Engineer: The site features a leucine on a strand, its backbone open to hydrogen bonding with a partner. It belongs to primosomal replication protein N from Robbsia andropogonis, and the binder is an antibody Fv.

Target: MNRLQLDGTVLERGTLRYTPAGVPVLDLKLHCVSEVEEAGFSRRVEVVVPARVAGGLTDALQRLALDRSMRFAGFLAPLKQQSRTLIFHITDLQDIV

Starting Fv: VH: EVQLVESGGGVVQPGRSLRLSCAASGFGFSRLDMHWVRQAPGKGLEWVAVITRDGSKKYYADSVKGRFTISRDNSKSTLYLQMNNLRAEDTAVYYCARKQLINSDYDPYYRVALDYWGQGTLVTVSS VL: QSVLTQPPSVSAAPGQKVTISCSGSSSNIGSKGVSWYQQLPGTAPKLLIYDDDDRPSGIPDRFSGSKSGTSATLGITGLQTGDEADYYCGTAYGSSYSAVFGGGTKLTVL

Predicted starting complex, target first:
Amino acid sequence: MNRLQLDGTVLERGTLRYTPAGVPVLDLKLHCVSEVEEAGFSRRVEVVVPARVAGGLTDALQRLALDRSMRFAGFLAPLKQQSRTLIFHITDLQDIV
Amino acid sequence: EVQLVESGGGVVQPGRSLRLSCAASGFGFSRLDMHWVRQAPGKGLEWVAVITRDGSKKYYADSVKGRFTISRDNSKSTLYLQMNNLRAEDTAVYYCARKQLINSDYDPYYRVALDYWGQGTLVTVSS
Amino acid sequence: QSVLTQPPSVSAAPGQKVTISCSGSSSNIGSKGVSWYQQLPGTAPKLLIYDDDDRPSGIPDRFSGSKSGTSATLGITGLQTGDEADYYCGTAYGSSYSAVFGGGTKLTVL
Repeated sequence: MNRLQLDGTVLERGTLRYTPAGVPVLDLKLHCVSEVEEAGFSRRVEVVVPARVAGGLTDALQRLALDRSMRFAGFLAPLKQQSRTLIFHITDLQDIV
Repeated sequence: EVQLVESGGGVVQPGRSLRLSCAASGFGFSRLDMHWVRQAPGKGLEWVAVITRDGSKKYYADSVKGRFTISRDNSKSTLYLQMNNLRAEDTAVYYCARKQLINSDYDPYYRVALDYWGQGTLVTVSS
Repeated sequence: QSVLTQPPSVSAAPGQKVTISCSGSSSNIGSKGVSWYQQLPGTAPKLLIYDDDDRPSGIPDRFSGSKSGTSATLGITGLQTGDEADYYCGTAYGSSYSAVFGGGTKLTVL
């Protein structure tokens, strides 16, 4: 199983681009702040996650306010074949109240 | 699409004041510390000031302490530098710069890297 | 004057390798991440290296950084005429929110 869920905001967006097949692609950086417990200790974790969205969801993420908190769901994949850089591919997003 | 655009530079006499602005766009301005850096003509970079993302902490280079005030308005995505009692040695191009937000399980205070810079605004202080 | 010391100039021919040094102390380079900036003539500085040896997206791997003790080094291989610029090292300083830059190094490509 390769499924990831992160709560956060969009920190920055790249330019909308298209694959040769005409599929829209948007590159993003997500800002995720959480308080987690690890080995009995509580800590605050702040991360910047490189992310990507393709297809119909690109329109929603293009319009999303940069300060709006969302729940992002998707999977991890390398940036390109044999890359050590991992990209979070967003496949779904939900509002957080 | 990250952009920083400085404005408010000009020619002023010693002892006068100027206020610089830096309009930010394309990123979550309220989530990043912001800096001012200046460069006198033909000289190197000189760090001037920093303001934390929530505006709670401000630090200044000794050369400007007591004369300059950094501030920000997160609702307008704008950084400011109020420069009072200007001197000839304050003549420089003034850049606003964004601190890189880094993944941190560690103390972020050990790192300052400025990943985006504006094109600068020239301040000339001459009698 | 400068807490971080750089040579004022270096030069090399196209295709060659050059290194630029940045000397500091245990309170800056020895304990804090080093950044490197390129300033092309008439332009704003651009981040090349952060955290001693990491490259931002879009910076080619012929730019490299390293640190040993209280000294940091920027390496540039395969020199191109477009690399002719001023190069600055930087670290956190004092409160660790504050920053300091080296005096800069002018790179001339023959």

Analyst: That is target Leu11. HC and LC mark the antibody's heavy and light chains, each numbered sequentially. All structures and binding outcomes here come from computation, not measurement.

Engineer: Round one changes HC Arg31 to Asn in CDR-H1 and HC Leu101 to Val in CDR-H3. What happens?

Analyst: The pair is disfavored by the calculation. Both original residues lie against target His31, and Leu101 also meets Val48. With the shorter side chains, no reliable binding mode emerges. Lost reach is plausible, but either mutation could be responsible.

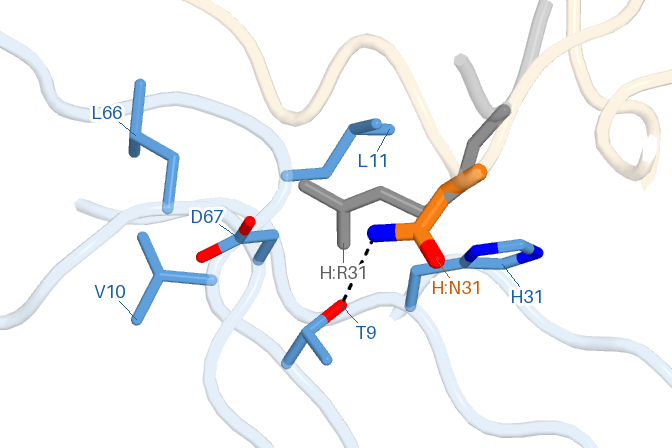
HC Arg31 to Asn near target Leu11 and His31, with the old side chain gray, the new one orange and target residues blue. Here and below, any dashes link polar atoms that lie close in one sampled model; the discussion ignores those that don't recur across predictions.

Engineer: What about HC Leu101 to Phe alone?

Analyst: That is a predicted gain and becomes the running best. Leucine touches target His31 and Val48, whereas phenylalanine lies along Glu46, Val47 and Val48. A broad, nonpolar ring probably covers this strand better.

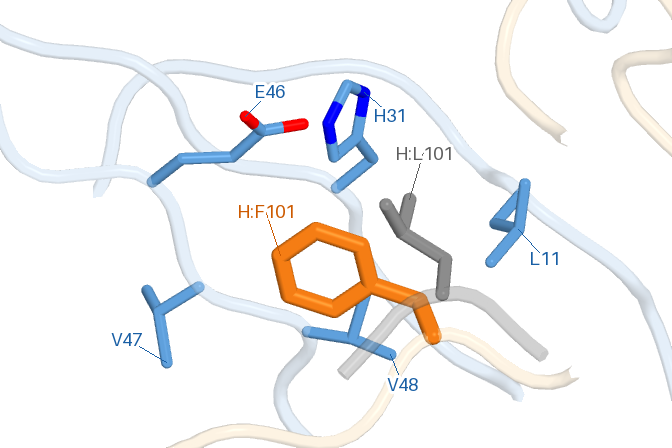
HC Leu101 to Phe, with target His31, Glu46, Val47 and Val48.

Engineer: And HC Gly28 to Thr, in CDR-H1?

Analyst: It is predicted to be harmful. Threonine keeps glycine's backbone hydrogen bond with target Leu11 and adds bonds to the backbones of Val10 and Leu66, so its contacts alone don't explain the loss. HC Arg31 already bonds to those backbones in the running best, so the two may compete.

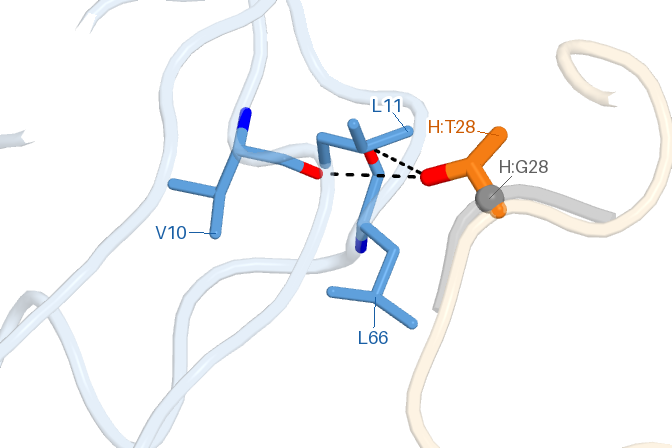
HC Gly28 to Thr beside target Val10, Leu11 and Leu66.

Engineer: Next come HC Gly28 to Val, Arg31 to His and Leu32 to Ile, with Arg53 to Tyr in CDR-H2.

Analyst: The calculation strongly disfavors them and cannot place the antibody with confidence. They disturb three residues that contact target Leu11, remove Arg31's side-chain hydrogen bonds, including one to target Thr9, and give up Arg53's salt bridge with target Glu46. The blame cannot be divided.

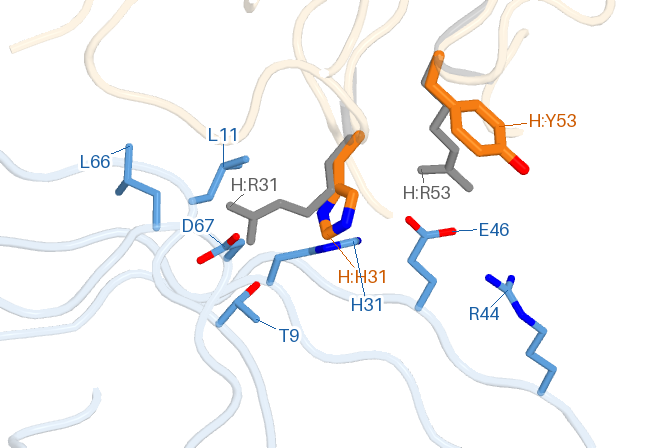
HC Arg31 to His and Arg53 to Tyr, overlaid on the earlier pose near target Leu11, His31 and Glu46.

Engineer: How do HC Leu32 to Glu and, in CDR-H3, HC Tyr116 to Asn fare?

Analyst: A large predicted loss, with no dependable pose. Leu32 rests on target Leu11, while Tyr116 only grazes target Glu12. A charge against a nonpolar side chain is a likely problem, though this round doesn't isolate it.

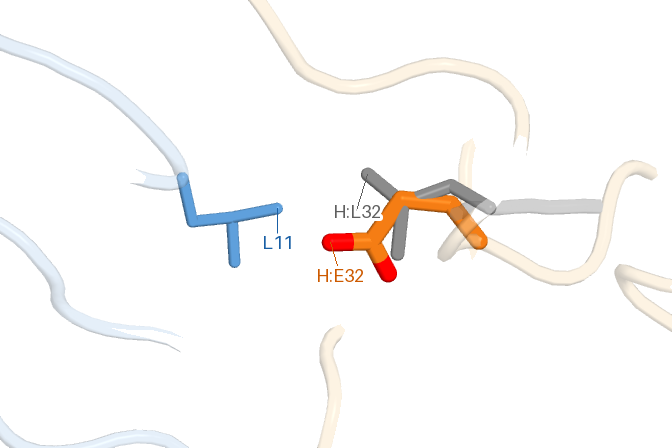
HC Leu32 to Glu next to target Leu11.

Engineer: Suppose HC Gly28 goes to His and HC Asn103, in CDR-H3, to Asp.

Analyst: Together they are predicted to be very harmful, and the docking becomes uncertain. Gly28 pairs with the target Leu11 backbone, and Asn103 touches target Val47 and hydrogen-bonds to the Val48 backbone. Histidine may crowd its spot, or aspartate may miss asparagine's hydrogen-bond donor.

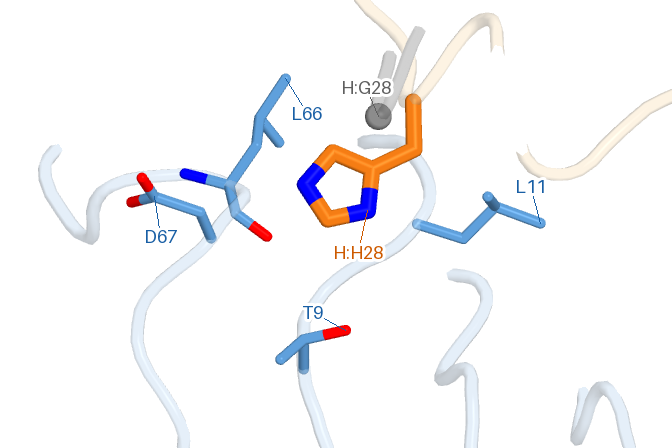
HC Gly28 to His among target Thr9, Leu11, Leu66 and Asp67.

Engineer: What does HC Arg53 to Met do by itself?

Analyst: It is heavily disfavored, leaving no trustworthy pose. Arginine forms a salt bridge with target Glu46 despite the like charge of target Arg44 nearby. Methionine is long but neutral, which suggests the bridge outweighs that repulsion.

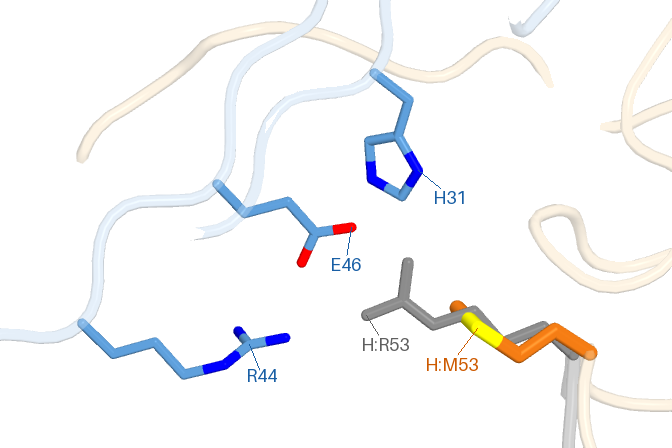
HC Arg53 to Met near target His31, Arg44 and Glu46.

Engineer: Now HC Arg31 to Leu, with HC Gln100 to Lys in CDR-H3?

Analyst: The calculation favors the pair, and both join Phe101 in the running best. Leucine gives up arginine's hydrogen bonds to target Thr9, Val10 and Leu66 but still packs against Leu11 and His31, so nonpolar contact may suffice there. Gln100 has no lasting contact, and its replacement sits near target Lys29, hardly an obvious benefit for another lysine. HC Glu1 also gains a backbone bond with target Arg13. Neither mutation can take sole credit.

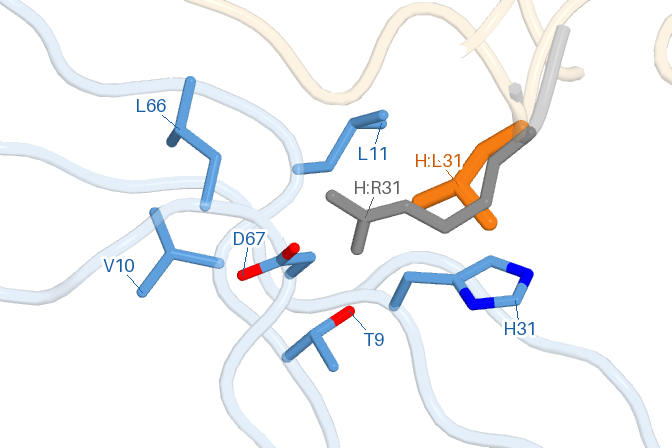
HC Arg31 to Leu, with target Thr9, Val10, Leu11, His31 and Leu66.

Engineer: Within CDR-H3, how about HC Arg98 to Tyr and HC Phe101 to His?

Analyst: The predicted loss is severe, and no convincing complex forms. Tyrosine cannot replace Arg98's salt bridge with target Glu12, and histidine offers a smaller, more polar ring to target Val47 and Val48. Either could account for it.

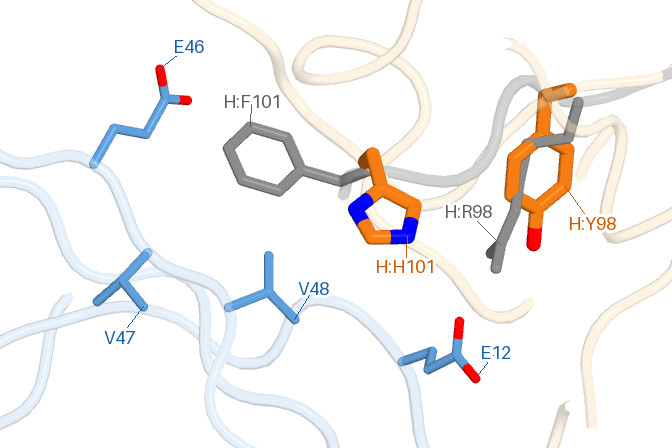
HC Arg98 to Tyr and Phe101 to His, overlaid on the earlier pose near target Glu12, Glu46, Val47 and Val48.

Engineer: And HC Phe27 to Trp, in CDR-H1?

Analyst: That mutation is disfavored. Phenylalanine sits against target Glu12, while tryptophan contacts Leu11 instead. The bulkier ring may fit less well here, even with a more hydrophobic partner.

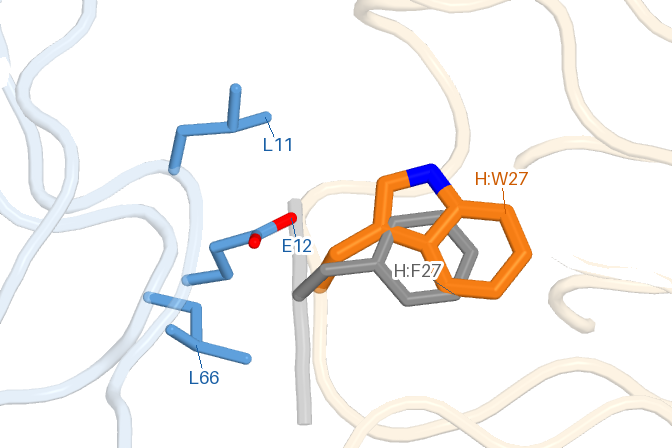
HC Phe27 to Trp beside target Leu11, Glu12 and Leu66.

Engineer: What comes of HC Leu31 to Asn with HC Tyr116 to Ser?

Analyst: They are predicted to be harmful. Asparagine retains the contact with target His31 but loses Leu11, and serine drops tyrosine's faint touch on target Glu12. This fits a need for nonpolar reach at HC position 31, although the two mutations are confounded.

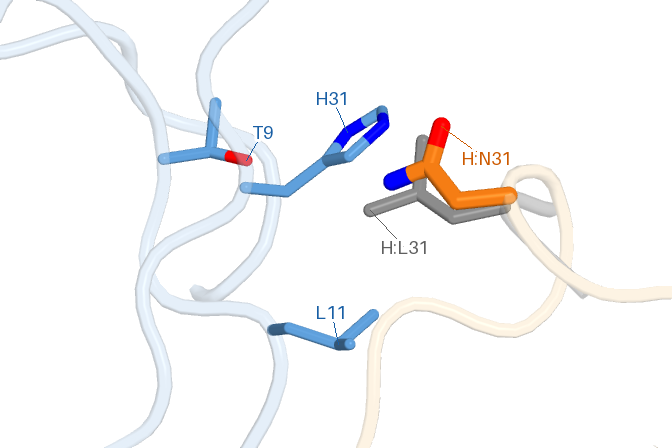
HC Leu31 to Asn near target Thr9, Leu11 and His31.

Engineer: What if HC Phe101 returns to Leu?

Analyst: The calculation disfavors that sharply. The ring's packing along target Glu46 to Val48 goes, and the pose is no longer credible. The starting design does dock with leucine, so the mutations at HC positions 31 and 100 may have made the ring more necessary.

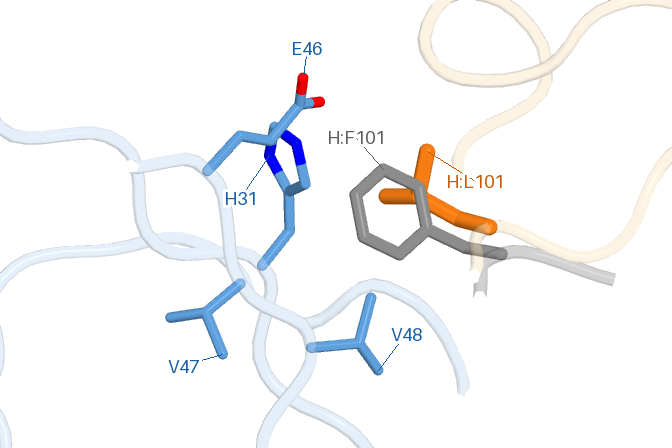
HC Phe101 to Leu, with target His31, Glu46, Val47 and Val48.

Engineer: How does HC Gly28 to Gln do?

Analyst: It is predicted to be helpful and enters the running best. The backbone bond with target Leu11 stays. Glutamine adds hydrogen bonds to target Thr9 and the Val10 and Leu66 backbones, and packs against Leu11, Leu66 and Asp67, while HC Glu1 loses its bond with target Arg13. Its long, neutral amide seems to take over the bonds that HC Arg31 used to make. Threonine, valine and histidine were all tried with that arginine present, so context may matter as well as shape.

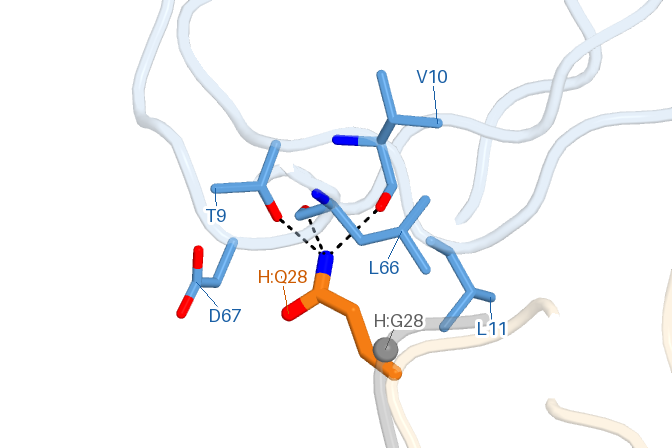
HC Gly28 to Gln among target Thr9, Val10, Leu11, Leu66 and Asp67.

Engineer: And LC Ser98 to Gly, in CDR-L3?

Analyst: It is predicted to be harmless, with no real gain either. Neither residue keeps any contact with the target, and the running best retains serine.

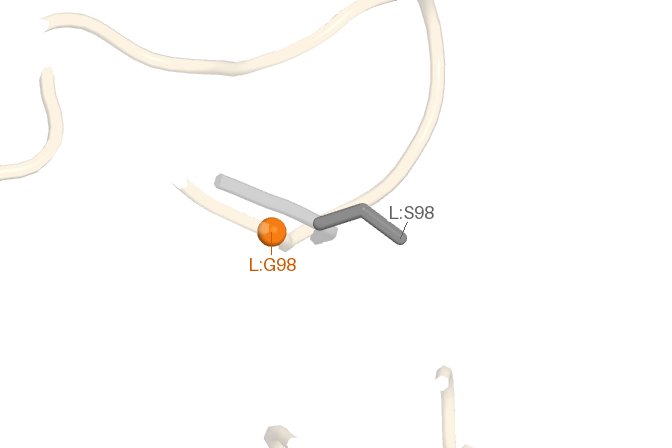
LC Ser98 to Gly, with no target residue close enough to draw.

Engineer: Take HC Gly26 to Tyr in CDR-H1, LC Asp54 to Trp and Pro56 to Asp in CDR-L2, and LC Ser96 to Gly in CDR-L3.

Analyst: The set brings a predicted gain, and all four carry forward. LC Trp54 packs against target Arg84, where aspartate had no stable contact, and aromatic rings often suit arginine's flat, charged end. LC Asp53 gains a salt bridge and a backbone hydrogen bond with Arg84, and LC Asp61 pairs with target Lys80. HC Tyr26, like the glycine, only brushes target Leu11, Glu12 and Leu66, while LC positions 56 and 96 remain out of contact. The new LC contacts are a plausible cause, but no mutation is tested alone.

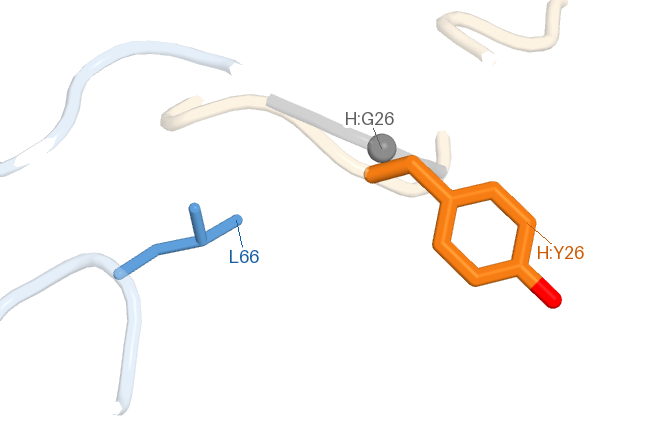
HC Gly26 to Tyr near target Leu66.

Engineer: What about HC Asp115 to Ile, in CDR-H3?

Analyst: That is a predicted loss, so aspartate stays. It lightly touches target Lys29, and isoleucine makes no lasting contact. HC Tyr116 gains a hydrogen bond to target Glu12, but HC Gln28 leaves target Asp67 and the bridge from LC Asp61 to target Lys80 breaks. Aspartate may support the loop's shape or offset the positive charges around Lys29.

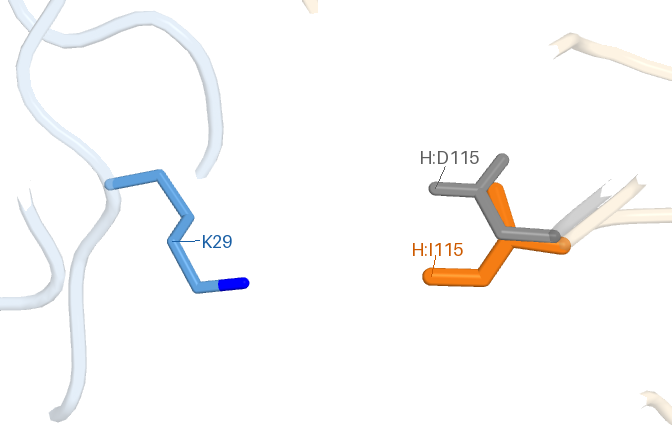
HC Asp115 to Ile near target Lys29.

Engineer: Which design comes out best overall?

Analyst: The one with HC Tyr26, Gln28, Leu31, Lys100 and Phe101, plus LC Trp54, Asp56 and Gly96. The calculation favors it far above the start, and its modelled interface is confident.

Final Fv: VH: EVQLVESGGGVVQPGRSLRLSCAASYFQFSLLDMHWVRQAPGKGLEWVAVITRDGSKKYYADSVKGRFTISRDNSKSTLYLQMNNLRAEDTAVYYCARKKFINSDYDPYYRVALDYWGQGTLVTVSS VL: QSVLTQPPSVSAAPGQKVTISCSGSSSNIGSKGVSWYQQLPGTAPKLLIYDDDWRDSGIPDRFSGSKSGTSATLGITGLQTGDEADYYCGTAYGSGYSAVFGGGTKLTVL

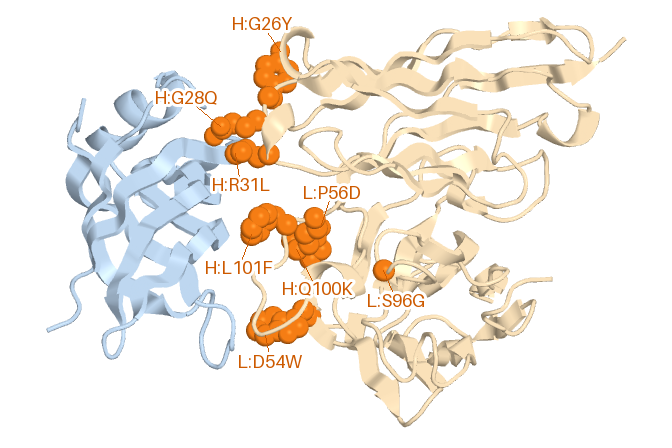
The final complex, with the target pale blue, the binder pale orange and side chains that differ from the start as orange spheres.

Engineer: So what does this target want from a binder?

Analyst: Around target Leu11, the predictions favor backbone pairing and a long, neutral hydrogen-bonding side chain at HC position 28, with leucines at HC 31 and 32. Along target Glu46 to Val48, they favor phenylalanine at HC 101, with HC Asn103 bonding to the backbone. Arginines at HC 53 and 98 pair with target Glu46 and Glu12, and the evidence is cleanest for Arg53. An LC aromatic ring and acidic residues appear to suit target Arg84 and Lys80.

The predictions argue against shrinking HC Phe101, neutralizing HC Arg53, enlarging HC Phe27 or making HC Asp115 hydrophobic. Less certainly, they disfavor short polar or acidic replacements for the leucines against target Leu11.